The binding site on this Streptomyces nuclear transport factor 2 family protein mixes aromatic and aliphatic side chains with acidic residues and loop backbone. A nanobody must therefore cover greasy surface without stranding polar groups that water would otherwise satisfy. All structures and outcomes here are computed predictions, and none comes from an experiment.

Target: MKPTHEDTVEIARVLALWGHIMDDRELGRLGEVLTEDAEWDGSVFGFEPVVGLESIASVLGADGHASAHHTTNIVVSEGPGDEARVRSKALGVVDGGTVVSVAYADDLRRTADGWRISKRVIQVK

Starting nanobody: QVQLVESGGGLVQAGGSLRLSCAASGFISDPKAVAWYRQAPGKEREWVAAIIIVLGLKKYADSVKGRFTISRDNAKNTVYLQMNSLKPEDTAVYYCYVMGDRQYWGQGTQVTVSA

Predicted starting complex, target first:
Amino acid sequence: MKPTHEDTVEIARVLALWGHIMDDRELGRLGEVLTEDAEWDGSVFGFEPVVGLESIASVLGADGHASAHHTTNIVVSEGPGDEARVRSKALGVVDGGTVVSVAYADDLRRTADGWRISKRVIQVK
Amino acid sequence: QVQLVESGGGLVQAGGSLRLSCAASGFISDPKAVAWYRQAPGKEREWVAAIIIVLGLKKYADSVKGRFTISRDNAKNTVYLQMNSLKPEDTAVYYCYVMGDRQYWGQGTQVTVSA
């Protein structure tokens, strides 16, 4: 699917909403940014792939610490079927002023309720 | 260049506690994650606990959940492992690990838990 300019704006909003959900610990809202069957792949940090909204919420809700999530460097490109491919960076600012980063390789699916992440792969540069 | 130095290991009786520390000898850029690993005699090195700093997550191996707590002092850039309710099977060399601009490993600190 080749995303329009409007699609690109909506996709950027979904990726930004992820950051707000995480910062505010509103993990019950993950269905607004993820598909029900979404895959979260943190294997770069030693996680097994996690599938499904409830399982992802459990992993992301485990004993964490607050940080300020900023989604940047968003590039949206054509994907197969009803999906788009999205590359982005996440910047975290933690106590003491330390800046940390990862990259995301995402698949987003256009659903009846809007764009949702169907797969998120965490990468280190 | 930058080295990780573990401290706080030693001999302790079962049921006791130890606190391990890991300090970097210099600045580590973009420290995405910090972790503790351990290696018991005759066994493979295994992951114990991690802070995925960039994601704001902590994770623990099932064998240590509820007994061990990983923490980080952001101002001092120091990582801790609080080990409570220690068991003989926790006996191992414990290694600090940082995933930053590159991967950093400490030289290890011995923890011995006697019955």

Numbering runs sequentially along each chain, without an antibody scheme. Mutations are always in the binder, and each candidate is compared with the reference, the best design up to that point.

## Candidate 1

Binder K32 in CDR1 touches target F45 and V124 and hydrogen-bonds to S101. In CDR2, V54 meets target F45, V100, S101 and V102, while L55 meets W40, F45 and I122. What does K32R/V54R/L55I do?

Result: The candidate is inferior by the score and docks differently. R32 only grazes target S43 and V44, while R54 and I55 lie against V124. A charged arginine probably suits the greasy surroundings of position 54 poorly, though the three effects cannot be separated.

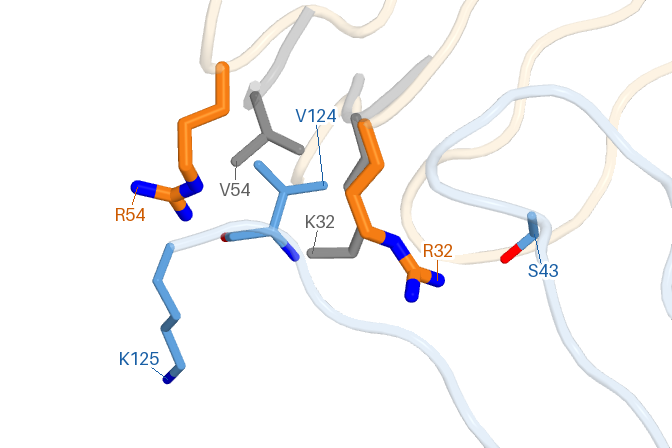
K32R and V54R with target S43, V124 and K125, the old binder overlaid on the new pose; old side chains are gray, new ones orange and target residues blue. Only one of the repeated predictions is pictured each time, with dashes for its possible hydrogen bonds; the text counts only contacts that most of the models share.

## Candidate 2

Binder K58 in CDR2 rests against target D63. How does K58G fare?

Result: The modelled interface deteriorates. G58 makes a backbone hydrogen bond with target V59, but the pose changes, and binder D30 and K32 lose bonds to the side chain of target S101. Glycine may loosen the loop.

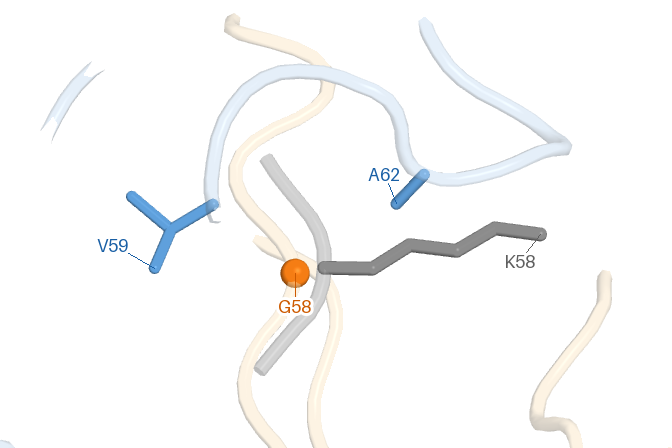
K58G with target V59 and A62, the old binder overlaid on the new pose.

## Candidate 3

Binder D30 in CDR1 touches target V100 and hydrogen-bonds to both backbone and side chain of S101; K58 touches D63. What follows from D30Q/K58N?

Result: The pair is predicted to be harmful. N58 keeps target D63 and adds a backbone bond to it, but Q30 merely brushes V100, and binder K32 loses target F45 and a bond to S101. Weaker CDR1 anchoring is a plausible cause.

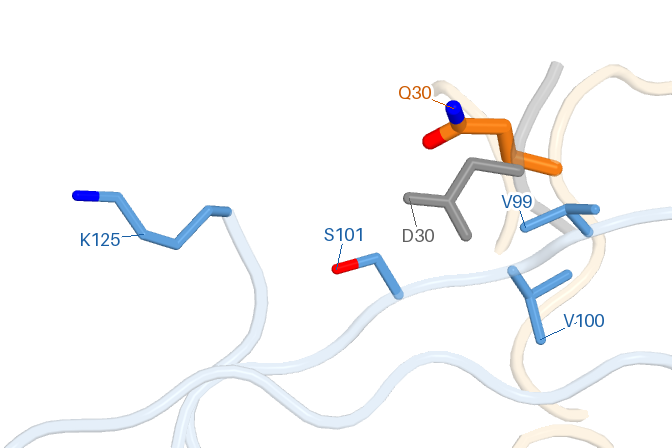
D30Q with target V99, V100, S101 and K125.

## Candidate 4

Binder D30 bonds to target S101, I51 in CDR2 has no steady contact, and M99 in CDR3 leans on target F45. What about D30T/I51S/M99N?

Result: This candidate is far inferior by the score. No reliable pose emerges, so contacts cannot explain the result. Losing a carboxylate and two hydrophobic side chains could affect both the interface and the fold.

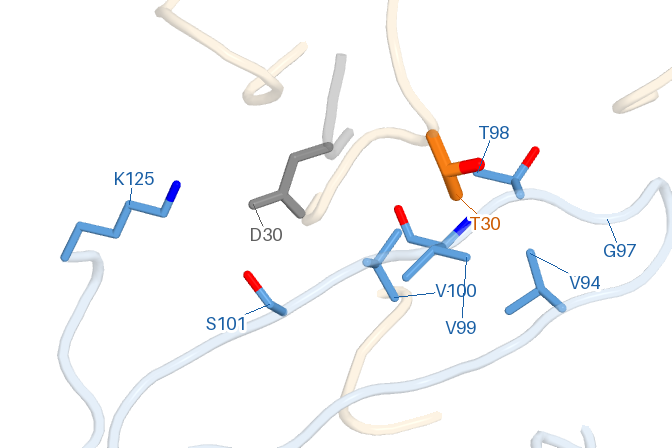
D30T with target V100, S101 and their neighbours, the variant overlaid on the earlier pose.

## Candidate 5

In CDR2, binder L57 contacts target W40 and L60, while K59 touches F47 and bonds to the G46 backbone. How does L57W/K59Q compare?

Result: The modelled interface improves, and this becomes the reference. In a shifted pose, W57 spans target W40, D41, G42, F47, V50, V59 and I122. Q59 keeps target F47 and bonds to the E48 backbone, and binder V54 gains backbone bonds to target A66 and H69. The broad indole probably buries more hydrophobic surface, though both mutations may contribute.

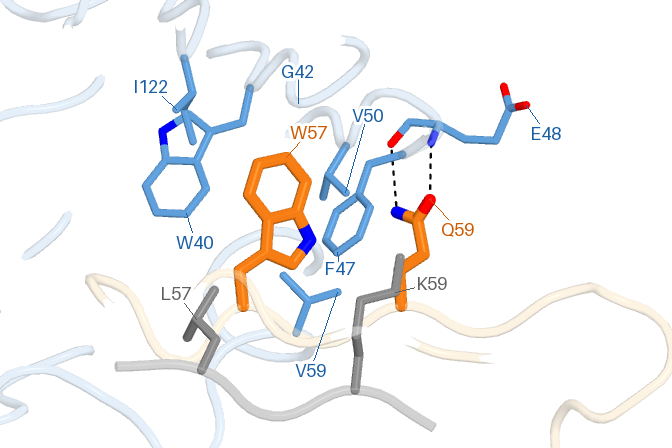
L57W and K59Q with target W40, G42, F47, E48, V50, V59 and I122.

## Candidate 6

Binder I51 only skims target F47 and G64, while W57 covers the patch around W40. What is the effect of I51R/W57L?

Result: It is predicted to be very harmful, and the reference stays. R51 forms a salt bridge with target D63, but L57 retains only W40, F47 and V59. Reduced packing may be responsible, as may a charge at a position that usually faces the nanobody core.

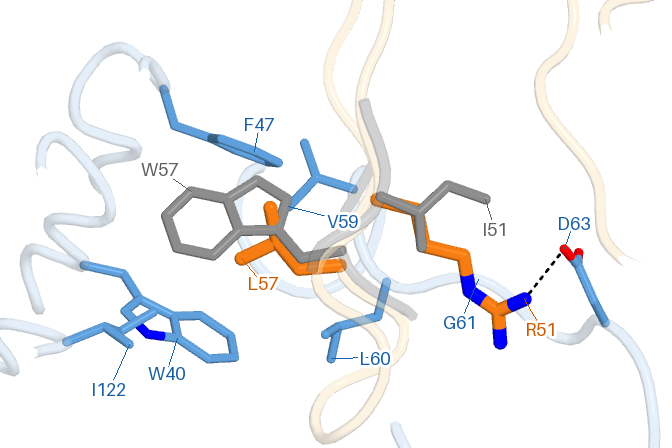
W57L and I51R with target W40, F47, V59 and D63.

## Candidate 7

Binder W57 reaches from target W40 to I122, and Q59 lies against F47 and bonds to the E48 backbone. How does W57I/Q59P turn out?

Result: The modelled interface deteriorates sharply. The pose shifts, leaving I57 on target W40 and L60, and P59 on F47 alone. Proline cannot donate a hydrogen bond and may distort its strand, while the smaller residue at 57 covers less surface.

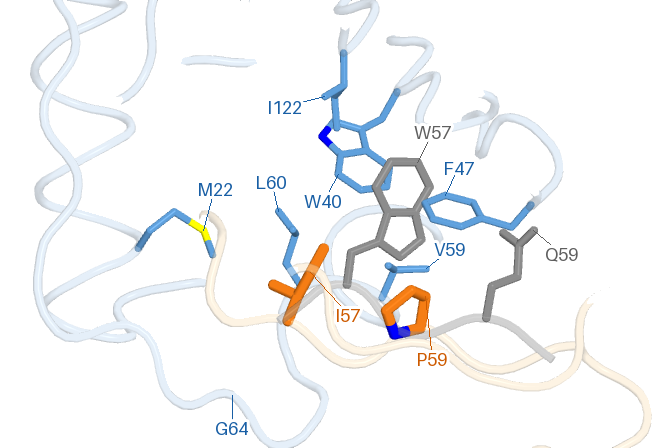
W57I and Q59P with target W40, F47, V59 and L60.

## Candidate 8

Binder Q59 contacts target F47 and E48, including the latter's backbone. What happens with the reversion Q59K?

Result: Lysine is inferior by the score. It forms a salt bridge with target E48, but the bond to that residue's backbone goes, as does the one between binder V54 and target A66. This single change supports glutamine at 59, perhaps because an exposed ion pair gains little over hydration.

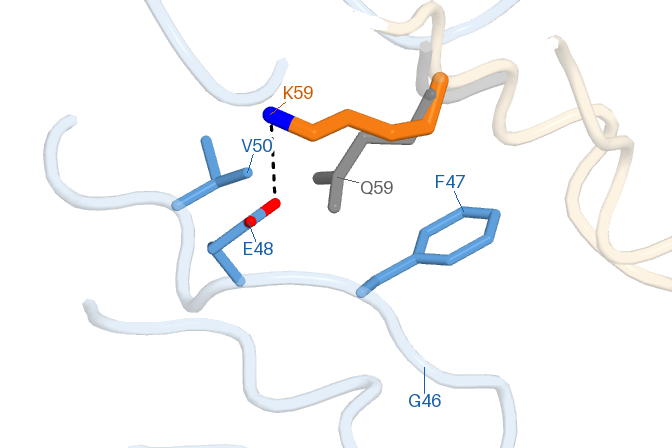
Q59K with target G46, F47, E48 and V50.

## Candidate 9

Binder V54 touches target V100 and V102, and its backbone bonds to A66 and H69. What does V54M do?

Result: The mutation is predicted to be helpful and joins the reference. M54 keeps both bonds and nestles against target H69, A90, L91, G92, V100 and S101. Binder D30 and K32 regain bonds to target S101, although binder K58 loses a salt bridge with target D63. The longer, flexible side chain seems to fill space that valine cannot reach.

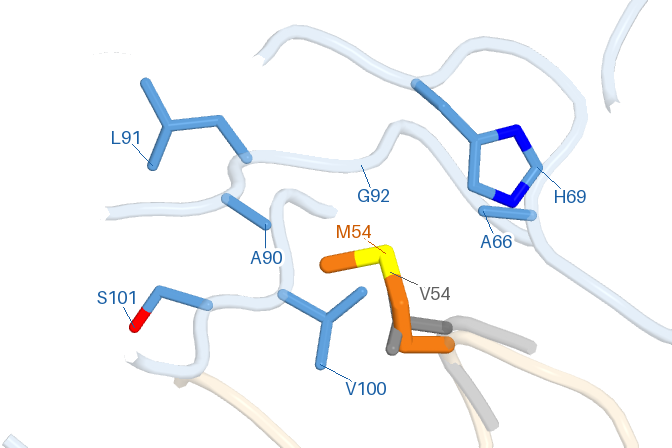
V54M with target A66, H69, A90, L91, G92, V100 and S101.

## Candidate 10

Binder P31 in CDR1 sits on target T98, and I52 in CDR2 on F45 and F47. How does P31Y/I52M fare?

Result: The modelled interface deteriorates. M52 keeps both phenylalanines, but Y31 finds no lasting partner, the pose shifts, and binder D30 loses target V100 and S101. Proline may have been holding CDR1 in shape, though neither mutation is isolated.

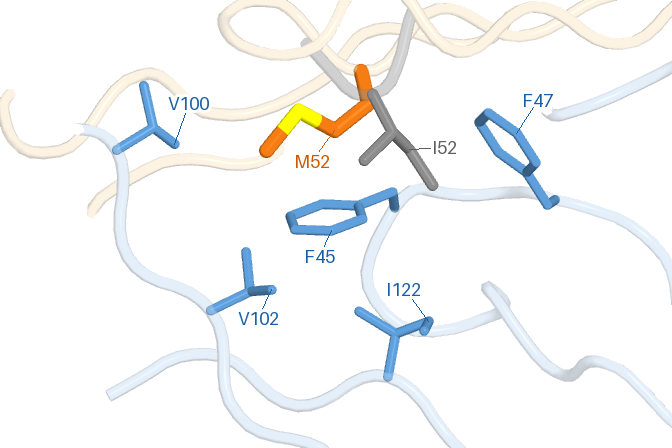
I52M with target F45, F47, V100, V102 and I122.

## Candidate 11

Binder I51 has only glancing contact with target F47. What comes of I51V?

Result: The change is predicted to be harmless but brings no gain, so I51 stays. Valine grazes target F47 just as lightly, consistent with a similar side chain at a marginal position.

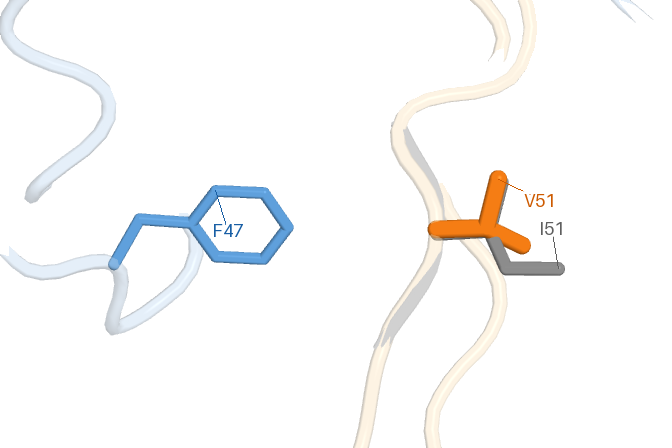
I51V with target F47.

## Candidate 12

In CDR2, binder I52 touches target F45 and F47, G56 skims V59, G64 and H65, and W57 covers the W40 patch. What does I52F/G56S/W57I do?

Result: The candidate is superior by the score and becomes the reference. F52 contacts target W40, F45, F47, V102 and I122. S56 bonds to the target D63 backbone and touches H65, while I57 meets W40, V59 and L60. Binder framework W47 also engages target F45 and G46.

Position 52 appears to take over some of the packing done by W57. That could explain why isoleucine is accommodated here but accompanies a large loss in candidate 7, although that candidate also carries P59.

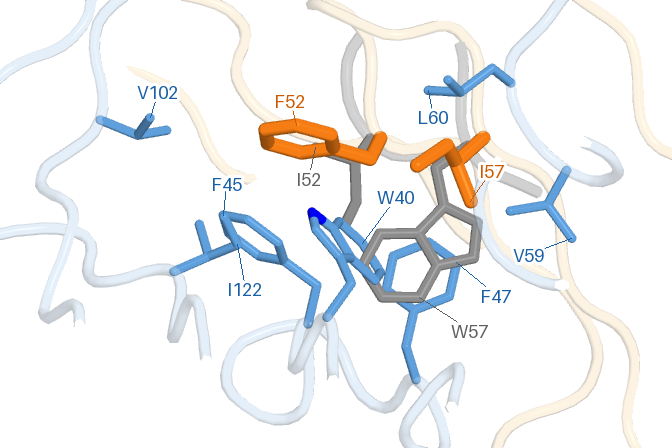
W57I and I52F with target W40, F45, F47, V59, L60, V102 and I122.

## Candidate 13

Binder F52 lies among target W40, F45, F47, V102 and I122. How does F52M compare?

Result: The two are about level by the score, and F52 is retained. M52 keeps all those partners except target I122, suggesting that hydrophobic bulk matters more than aromaticity. This also points toward P31Y as the problem in candidate 10, albeit in a different background.

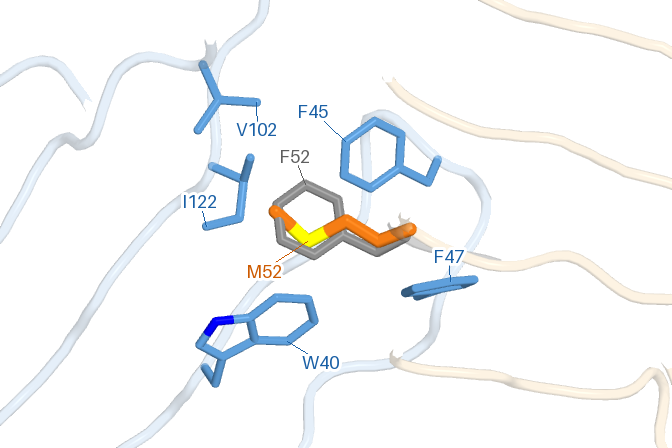
F52M with target W40, F45, F47, V102 and I122.

## Candidate 14

Binder K32 contacts target F45, V102, V124 and the S101 backbone. L55 now touches target W18, M22 and L60 and bonds to the G61 backbone, while I57 meets W40, V59 and L60. What follows from K32T/L55Q/I57M?

Result: The combination is predicted to be strongly harmful. M57 keeps the same partners, but T32 retains only target F45. Q55 stays against target W18 and M22, reaches H69, and bonds to R25 and Y104. Those bonds may not repay burying an amide and shortening residue 32.

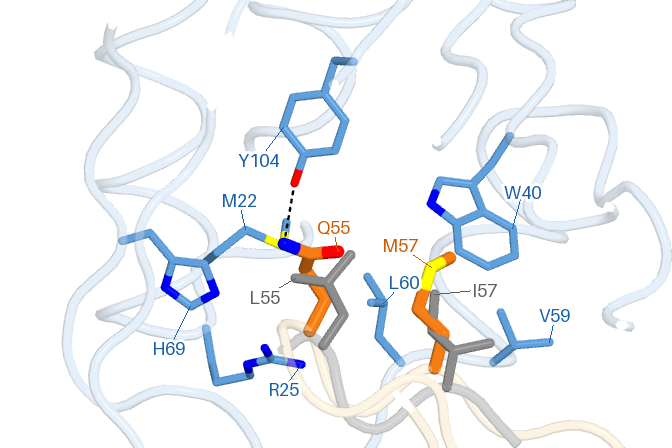
L55Q and I57M with target M22, R25, W40, V59, L60, H69 and Y104.

## Candidate 15

Binder F27 in CDR1 scarcely reaches target T98. What is the effect of F27D?

Result: The modelled interface is rated about the same, and the reference stands. D27 has no steady partner, though binder D30 gains a bond to target S101. Position 27 probably lies too far out to matter much.

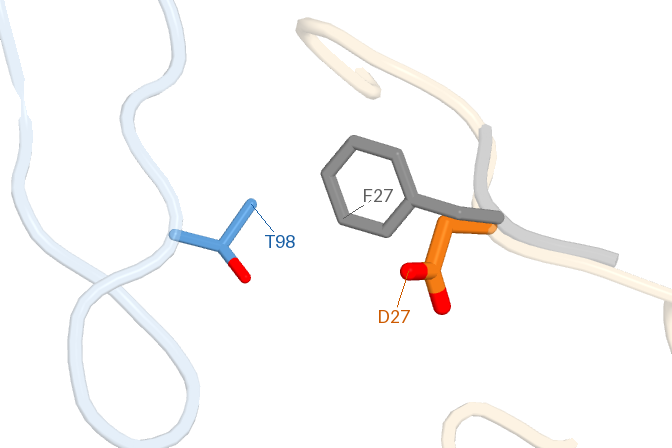
F27D with target T98.

## Candidate 16

Binder L55 rests on target W18, M22 and L60, with a backbone bond to G61. What does L55G do?

Result: Glycine is inferior by the score. Its backbone bonds to target R25, but the leucine's packing disappears, and binder W47 loses target F45 and G46. Emptied hydrophobic space and a looser loop are the likely costs.

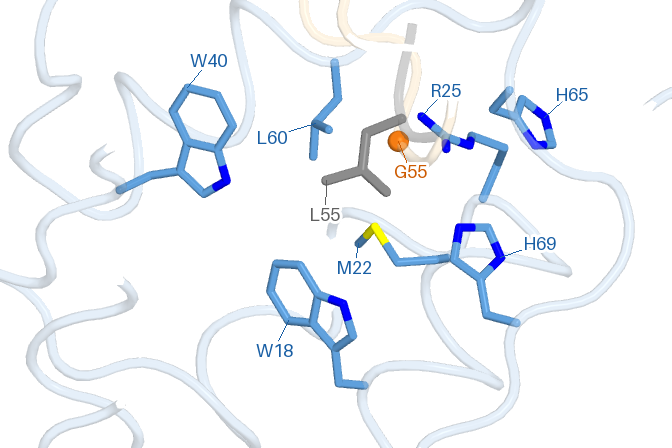
L55G with target W18, M22, R25 and L60.

## What the target asks of a binder

The best design is candidate 12, which carries I52F/V54M/G56S/L57I/K59Q relative to the start. It is far superior to the start by the score, and its interface is predicted with confidence.

Final nanobody: QVQLVESGGGLVQAGGSLRLSCAASGFISDPKAVAWYRQAPGKEREWVAAIFIMLSIKQYADSVKGRFTISRDNAKNTVYLQMNSLKPEDTAVYYCYVMGDRQYWGQGTQVTVSA

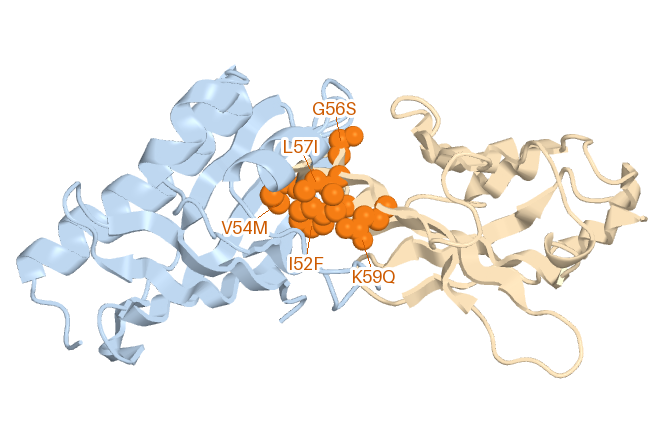
The final complex, with the target pale blue, the binder pale orange and the side chains that differ from the start as orange spheres.

The predictions favor a largely hydrophobic CDR2. Binder position 52 suits phenylalanine or methionine against target W40, F45 and F47. Position 54 favors methionine reaching target H69, A90 and L91, and 55 favors leucine against W18, M22 and L60. Position 57 takes a hydrophobe beside target W40, with a size that seems to depend on its neighbours.

Around this core, the favored polar residues bond to target backbone: binder Q59 to E48, S56 to D63, and D30 and K32 to S101. Of these, only glutamine is supported by a single-mutation comparison. Binder P31 and M99 add packing on target T98 and F45 respectively, while F27D and I51V make little difference.

The predictions argue against glycine at binder 55 or 58 and, less directly, against proline at 59, replacing D30, P31 or K32, and polar side chains at 51, 54 or 55. A new salt bridge or hydrogen bond is not expected to guarantee tighter binding, especially when it comes at the cost of hydrophobic packing.